The target is a putative integron gene cassette protein from bacteria, or possibly one domain of it.

Target sequence: MQEVLRNFAVFLMGQNFLLEVDGHESLQGFFVTVRVEEADEGAAAIAAIKRVRSIDLIAMALSRTLDLQPTIEVRVVHELPESIKMKDTELSLFPMSECD

Starting antibody Fv: VH: QVQLQQSDAELVKPGASVKISCKASGYTFTDLGMHWAKQKPEQGLEWIGYIYPARGTTKYNEKFKGKATLTADKSSSTAYMQLNSLTSEDSAVYFCKRVGLGHWGQGTTLTVSS VL: DIQMTQSPASLSVSVGETVTITCRASENIDNRLAWYQQKQGKSPQLLVYAASKLADGVPSRFSGSGSGTQYSLKINSLQSEDFGSYYCQHNENLPLTFGGGTRLEIK

Predicted structure:
Amino acid sequence: MQEVLRNFAVFLMGQNFLLEVDGHESLQGFFVTVRVEEADEGAAAIAAIKRVRSIDLIAMALSRTLDLQPTIEVRVVHELPESIKMKDTELSLFPMSECD
Amino acid sequence: QVQLQQSDAELVKPGASVKISCKASGYTFTDLGMHWAKQKPEQGLEWIGYIYPARGTTKYNEKFKGKATLTADKSSSTAYMQLNSLTSEDSAVYFCKRVGLGHWGQGTTLTVSS
Amino acid sequence: DIQMTQSPASLSVSVGETVTITCRASENIDNRLAWYQQKQGKSPQLLVYAASKLADGVPSRFSGSGSGTQYSLKINSLQSEDFGSYYCQHNENLPLTFGGGTRLEIK
């Protein structure tokens, strides 16, 4: 059975990523919003995590992380009107040392 | 260049406690976490736990809860592991290891003499 | 906890031979596996991360492969400096666990 695809904006937070900032490695978190078209909110969350894991900077960090437990958490899933903006945001980095 | 300098070998009696140090240099100590591992002569490596000095947060292997306590002193860039109620089973080489690729301390040999 | 079963426990081989060491995880670790070399009296040295990526400065005669629960380290054309102990380690979840090790000795 084919399902109608719906338009979602998914807001995600990453934590404990080993990233280079200002010429040195440190533990960073990030925020990002991606837009996906999926059958429901659950499918949208899964697709969004997959999209974020495919971002070059994130994919590289994941492959180099031997001894960390980096996480990507879906924070919000918003359904959008069918008339469309399909552009993902850029990553917004923050130091884990300053995480609240 | 990153260096992790561990404290000298210890010879202690059963029932005592010991505190092993790991002094970090060549990077900002609070930027990255520190792991600890145990290696017995004829057995492999065991992960003990992890500390993130910036937040003081720790995670432990369940096998070492109550045995090991991890702390860090940000002002001296030094991580510590205290081992309590020592028995001969605690005789091993202990390593600190910084998060990331390939940064281990030289190891600290602990001998618990029965 | 994820158990890592490493084999063989020891090997006696000659310079120039090809060696394969295997590591089995008790559950899927999704290529989150490292290989270490350890010389007697020294700390472990990283050879391979993410199952198949060589660490900087590691000779190309070393290679890692595998997926899921089955992983291998291969050493082609063994050199005298390759003798020592080898360990696999996963980082899929906590606790981090190591294989039992493989001691590689000169025949």

The site centres on the target's T65–Q69 loop, together with helical L62–R64, strand residues L18 and E25–L27, and loop residues M96 and S97. Antibody residues carry HC or LC for heavy or light chain, and unprefixed residues are the target's. Numbering is sequential along each chain.

Every structure and binding outcome here comes from computation, not measurement. Each mutant is built on the running best and compared with it.

## Mutant 1: HC G100

The HC G100→L variant is predicted to bind far more weakly than the starting design. This CDR-H3 glycine hydrogen-bonds to D67 through its backbone, whereas the leucine version has no reliable pose. The loop may need glycine's flexibility or lack room for a side chain.

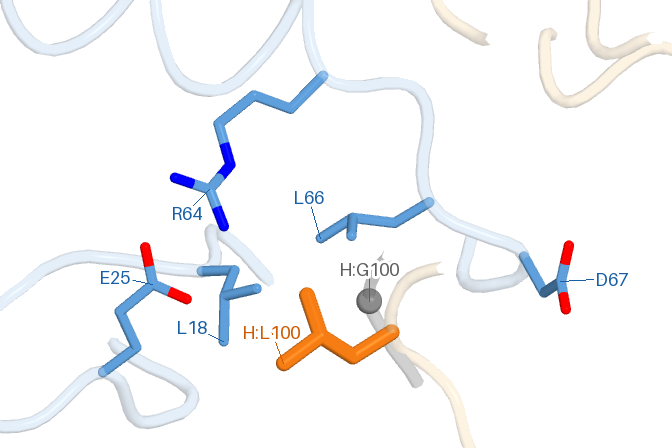
HC G100→L near target L66 and D67, with the old side chain gray, the new one orange and target residues blue. Only one of the repeated predictions is pictured each time, with dashes for its possible hydrogen bonds; the text goes by what most predictions agree on, which may be fewer bonds.

## Mutant 2: HC D31 and HC L101

HC D31→N + HC L101→P appears detrimental to predicted binding. In CDR-H1, the aspartate hydrogen-bonds to H24, touches S26 and pairs backbones with L27. In CDR-H3, the leucine rests on L66. The mutant cannot be placed confidently, and this pair alone cannot tell us which change is responsible.

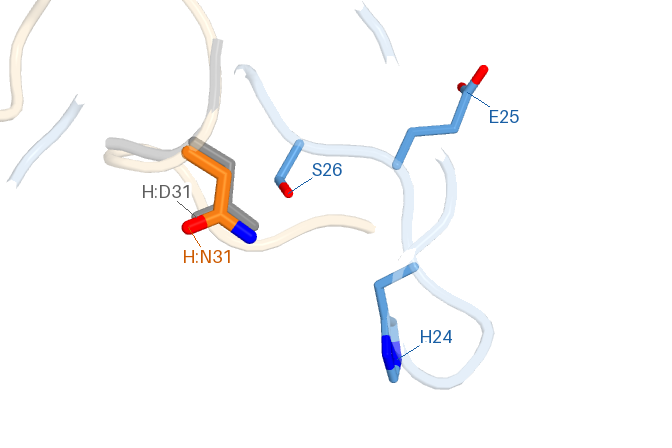
HC D31→N beside target H24, E25 and S26.

## Mutant 3: LC R32

Against the target, the LC R32→K form is predicted to perform far better, and it becomes the running best. The CDR-L1 arginine sits close to R53, like charge against like. Lysine is also positive but makes no persistent contact, so it plausibly eases the repulsion. Nearby, LC N91 trades a hydrogen bond to the L66 backbone for one to that of L68, and LC Y49 leaves L66.

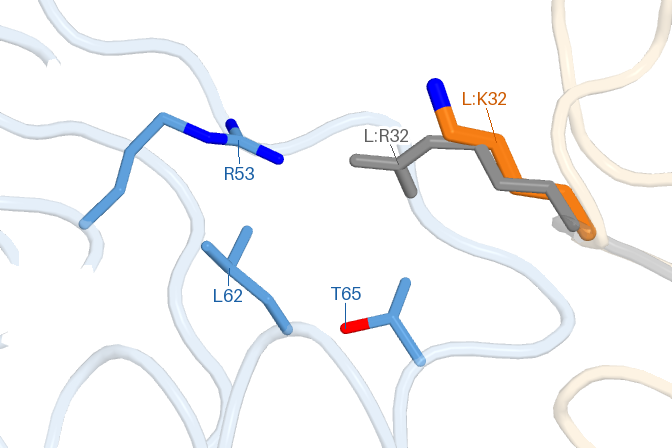
LC R32→K with target R53, L62 and T65.

## Mutant 4: HC L32

HC L32→Y sharply reduces predicted affinity. The CDR-H1 leucine lies against S26 and L27, and with tyrosine no dependable pose emerges. A long, rigid ring may be too bulky for this spot against the strand.

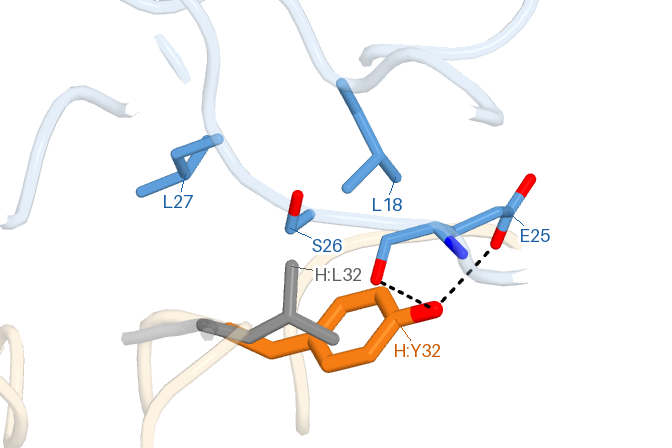
HC L32→Y near target L18 and E25–L27.

## Mutant 5: HC L32 and HC L101

The HC L32→Y + HC L101→F variant is a far weaker binder in the model. Aromatic rings replace leucines that touch S26 and L27, and L66, respectively, and the pose is again uncertain. The tyrosine alone causes a large loss, so we learn little about the phenylalanine.

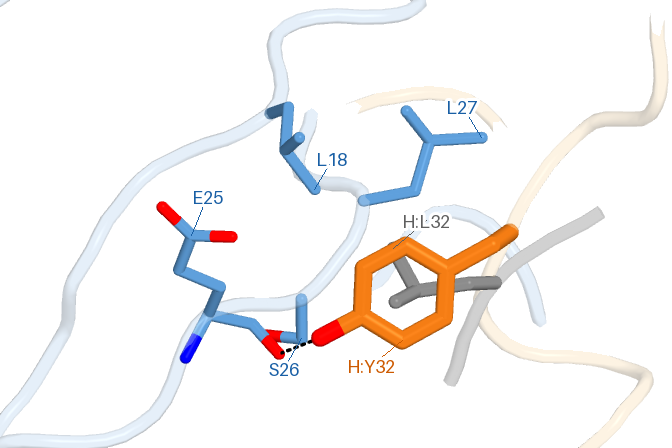
HC L32→Y, one of the two changes, with target L18 and E25–L27.

## Mutant 6: LC A50

LC A50→P appears inconsequential for predicted binding and is not kept. In CDR-L2, alanine only grazes S63, while proline sits against it. Packing is gained at L18, D67 and L68, but hydrogen bonds to D67 and the L66 backbone go, as does a contact with R64. These shifts may cancel.

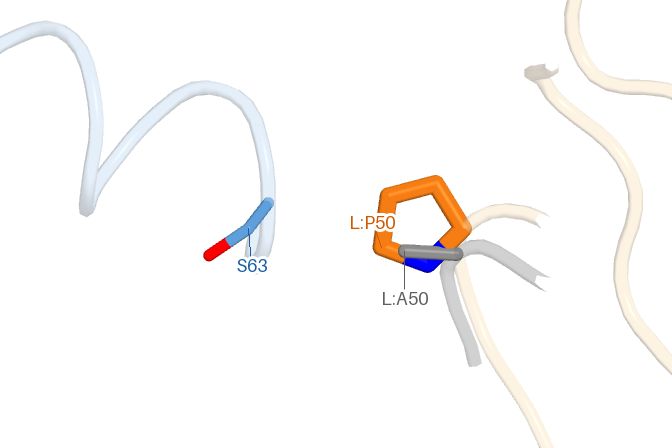
LC A50→P beside target S63.

## Mutant 7: LC E92

The LC E92→R form is expected to perform far worse than the running best. The CDR-L3 glutamate only brushes Q69, yet the arginine version has no trustworthy pose. So faint a contact does not explain the loss, though reversing the charge may disturb the loop or the wider electrostatics.

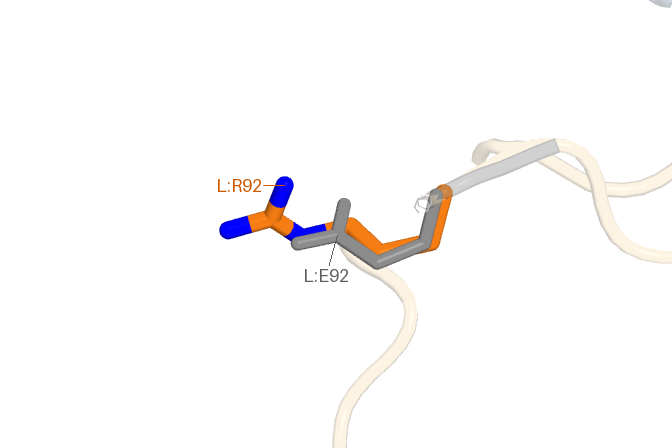
LC E92→R laid onto the earlier design's pose, with no target residue close enough to draw.

## Mutant 8: HC L101

HC L101→P, now on its own, greatly lowers predicted affinity. Both leucine and proline touch L66, so the contacts offer no explanation. Proline removes a backbone NH and restricts the chain, which may strain CDR-H3 right beside HC G100.

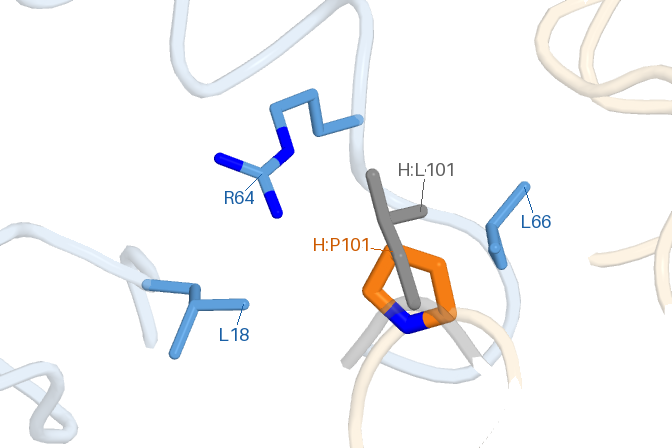
HC L101→P with target L18, R64 and L66.

## Mutant 9: HC G33 and HC R55

The HC G33→T + HC R55→A variant is a stronger predicted binder and becomes the running best. In CDR-H1, glycine scarcely reaches L27, while threonine packs against L68. In CDR-H2, alanine gives up the arginine's contact with S97, hydrogen bond to the C99 backbone and salt bridge with D100.

Elsewhere, HC Y50 meets L68, HC K97 packs against D67 and HC G100 pairs backbones with L66. HC L32 leaves L27, and HC H35 and LC Q89 lose hydrogen bonds to the target loop. Better burial of hydrophobic L68 may outweigh these losses, but neither change is tested alone.

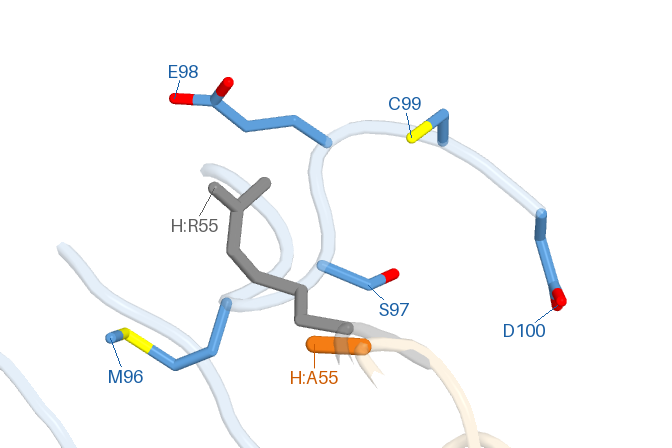
HC R55→A, one of the two changes, beside target M96–D100.

## Mutant 10: LC A34

LC A34→G appears detrimental to computed binding. Either residue at this CDR-L1 position makes only slight contact with L66. Several contacts gained in the previous mutant disappear, including HC Y50 on L68, while HC H35 and LC Q89 recover their hydrogen bonds. The methyl group may help seat the target loop.

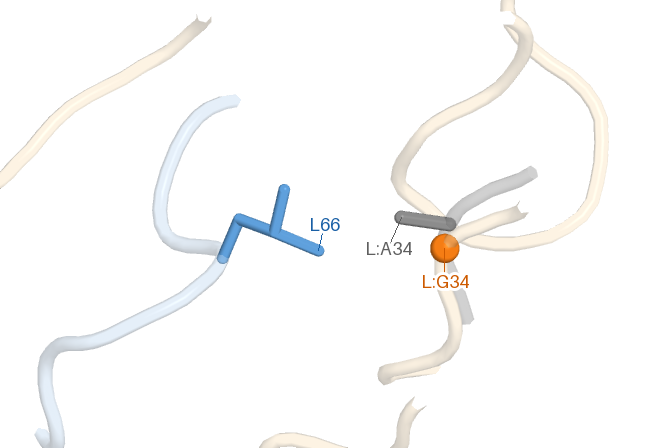
LC A34→G beside target L66.

## Mutant 11: HC Y52 and LC A50

The HC Y52→F + LC A50→P form is predicted to perform better, and both changes carry forward. The CDR-H2 ring stays on M96 and S97, but loses L27 and the hydrogen bond to the S97 backbone. Proline touches S63, as alanine now does. HC L32 regains L27, LC Q89 replaces HC G100 in hydrogen-bonding to D67, and LC Y49 releases R64.

The ring thus seems to matter more than its hydroxyl. Proline alone was neutral, but in an earlier background, so phenylalanine cannot take sole credit.

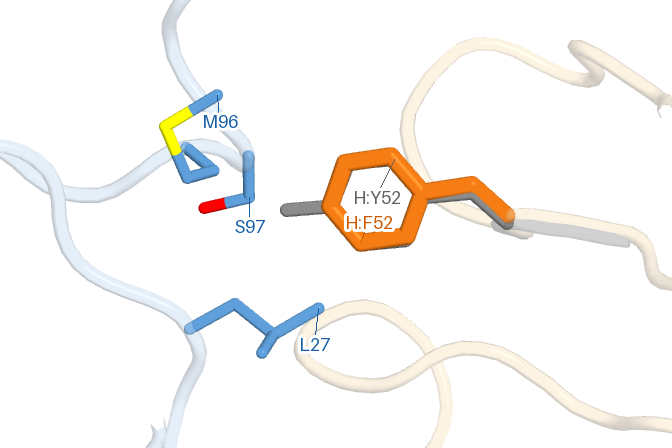
HC Y52→F, one of the two changes, with target L27, M96 and S97.

## Mutant 12: LC Y49 and LC N91

LC Y49→E + LC N91→R cuts predicted affinity steeply. The framework tyrosine covers S63 and L66. The CDR-L3 asparagine packs against L66 and D67, and hydrogen-bonds to Q69 and the backbones of T65, D67 and L68. The mutant has no convincing pose. Two charges beside hydrophobic L66 are probably costly, though their effects cannot be separated.

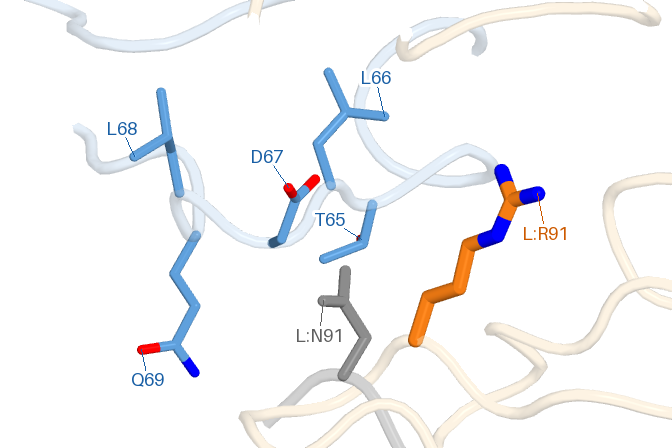
LC N91→R, one of the two changes, at the target's T65–Q69 loop.

## Mutant 13: HC F52 and LC L96

The HC F52→V + LC L96→F variant is expected to bind far more weakly. Valine loses the ring's hold on M96 and S97. In CDR-L3, the new phenylalanine keeps D67 and adds Q69, but HC T33 and HC Y50 leave L68, and HC D31 loses its backbone pairing with L27. Lost packing, crowding of the loop, or both could be responsible.

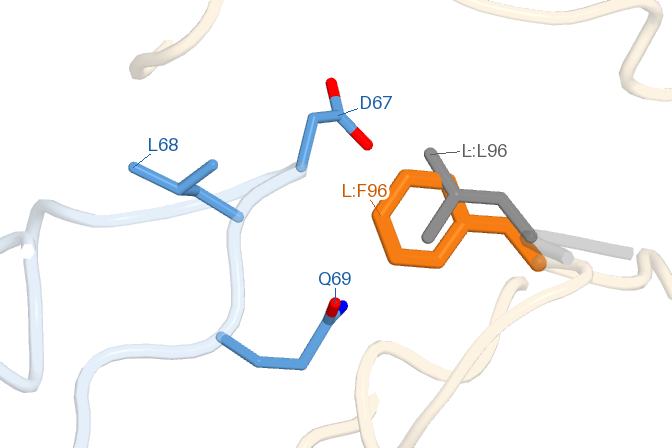
LC L96→F, one of the two changes, beside target D67, L68 and Q69.

## Mutant 14: HC F52 and LC N91

HC F52→L + LC N91→G appears strongly detrimental in the prediction. Leucine leaves M96 and S97 and just grazes L27. Glycine only skims the target loop, without asparagine's hydrogen bonds, and LC L46 loses L66. A new hydrogen bond from LC Y49 to the T65 backbone seems insufficient to offset weakening two patches at once.

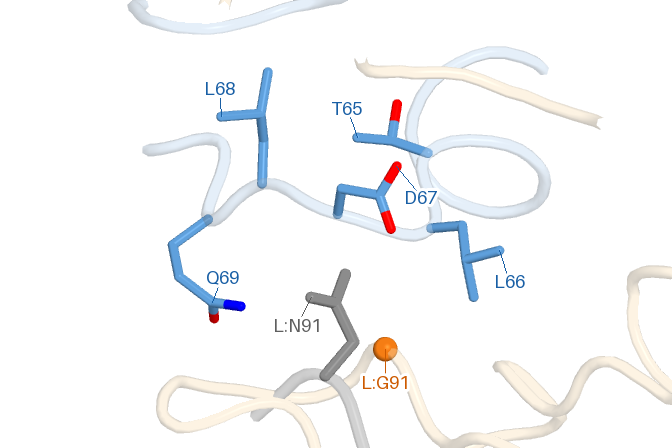
LC N91→G, one of the two changes, with target T65–Q69.

## Mutant 15: HC V99 and LC N91

The HC V99→G + LC N91→L form performs far worse in the model. In CDR-H3, glycine reduces valine's packing on L68 to a light touch. Leucine still contacts L66 and D67, but its side chain cannot hydrogen-bond. HC Y50 also leaves L68, and HC L32 leaves the strand. Hydrogen bonds regained at D67 apparently do not compensate, and either change could drive the loss.

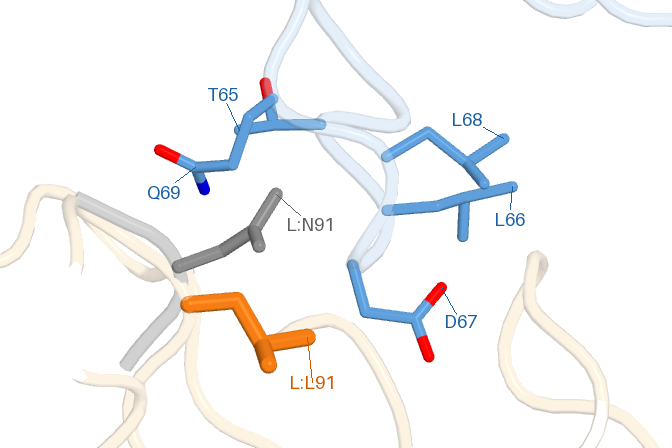
LC N91→L, one of the two changes, with target T65–Q69.

## What the target asks of a binder

The best design overall is mutant 11, which carries HC G33→T + HC Y52→F + HC R55→A + LC R32→K + LC A50→P. It has a confidently modelled interface and far stronger predicted binding than the start.

Final sequence: VH: QVQLQQSDAELVKPGASVKISCKASGYTFTDLTMHWAKQKPEQGLEWIGYIFPAAGTTKYNEKFKGKATLTADKSSSTAYMQLNSLTSEDSAVYFCKRVGLGHWGQGTTLTVSS VL: DIQMTQSPASLSVSVGETVTITCRASENIDNKLAWYQQKQGKSPQLLVYPASKLADGVPSRFSGSGSGTQYSLKINSLQSEDFGSYYCQHNENLPLTFGGGTRLEIK

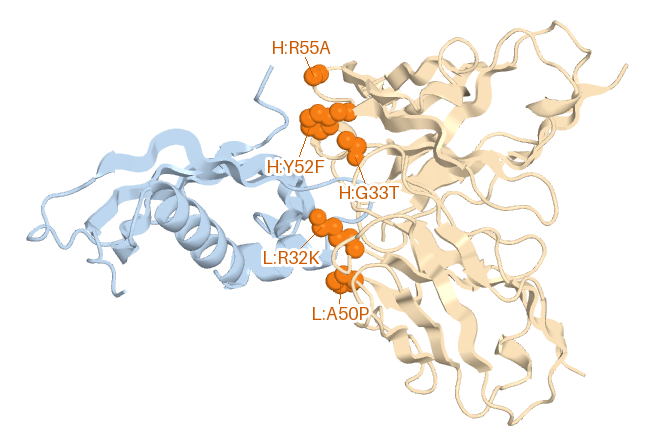
The final complex, with the target pale blue, the binder pale orange and side chains that differ from the start as orange spheres.

The predictions favor a close grip on the T65–Q69 loop. L66 takes nonpolar packing from HC L101, LC A34, LC L46 and LC Y49, while L68 is covered by HC T33, HC Y50 and HC V99. D67 takes a salt bridge from HC K97 and a hydrogen bond from LC Q89. Glycine suits HC 100, and a compact amide appears to suit LC 91, although that position is only ever changed alongside another.

Around the loop, the models favor leucine at HC 32 against the strand and an aromatic ring at HC 52 over M96 and S97. HC R98 keeps its salt bridge with E25. They disfavor arginine at LC 32 or LC 92, tyrosine at HC 32, leucine at HC 100, proline at HC 101 and glycine at LC 34.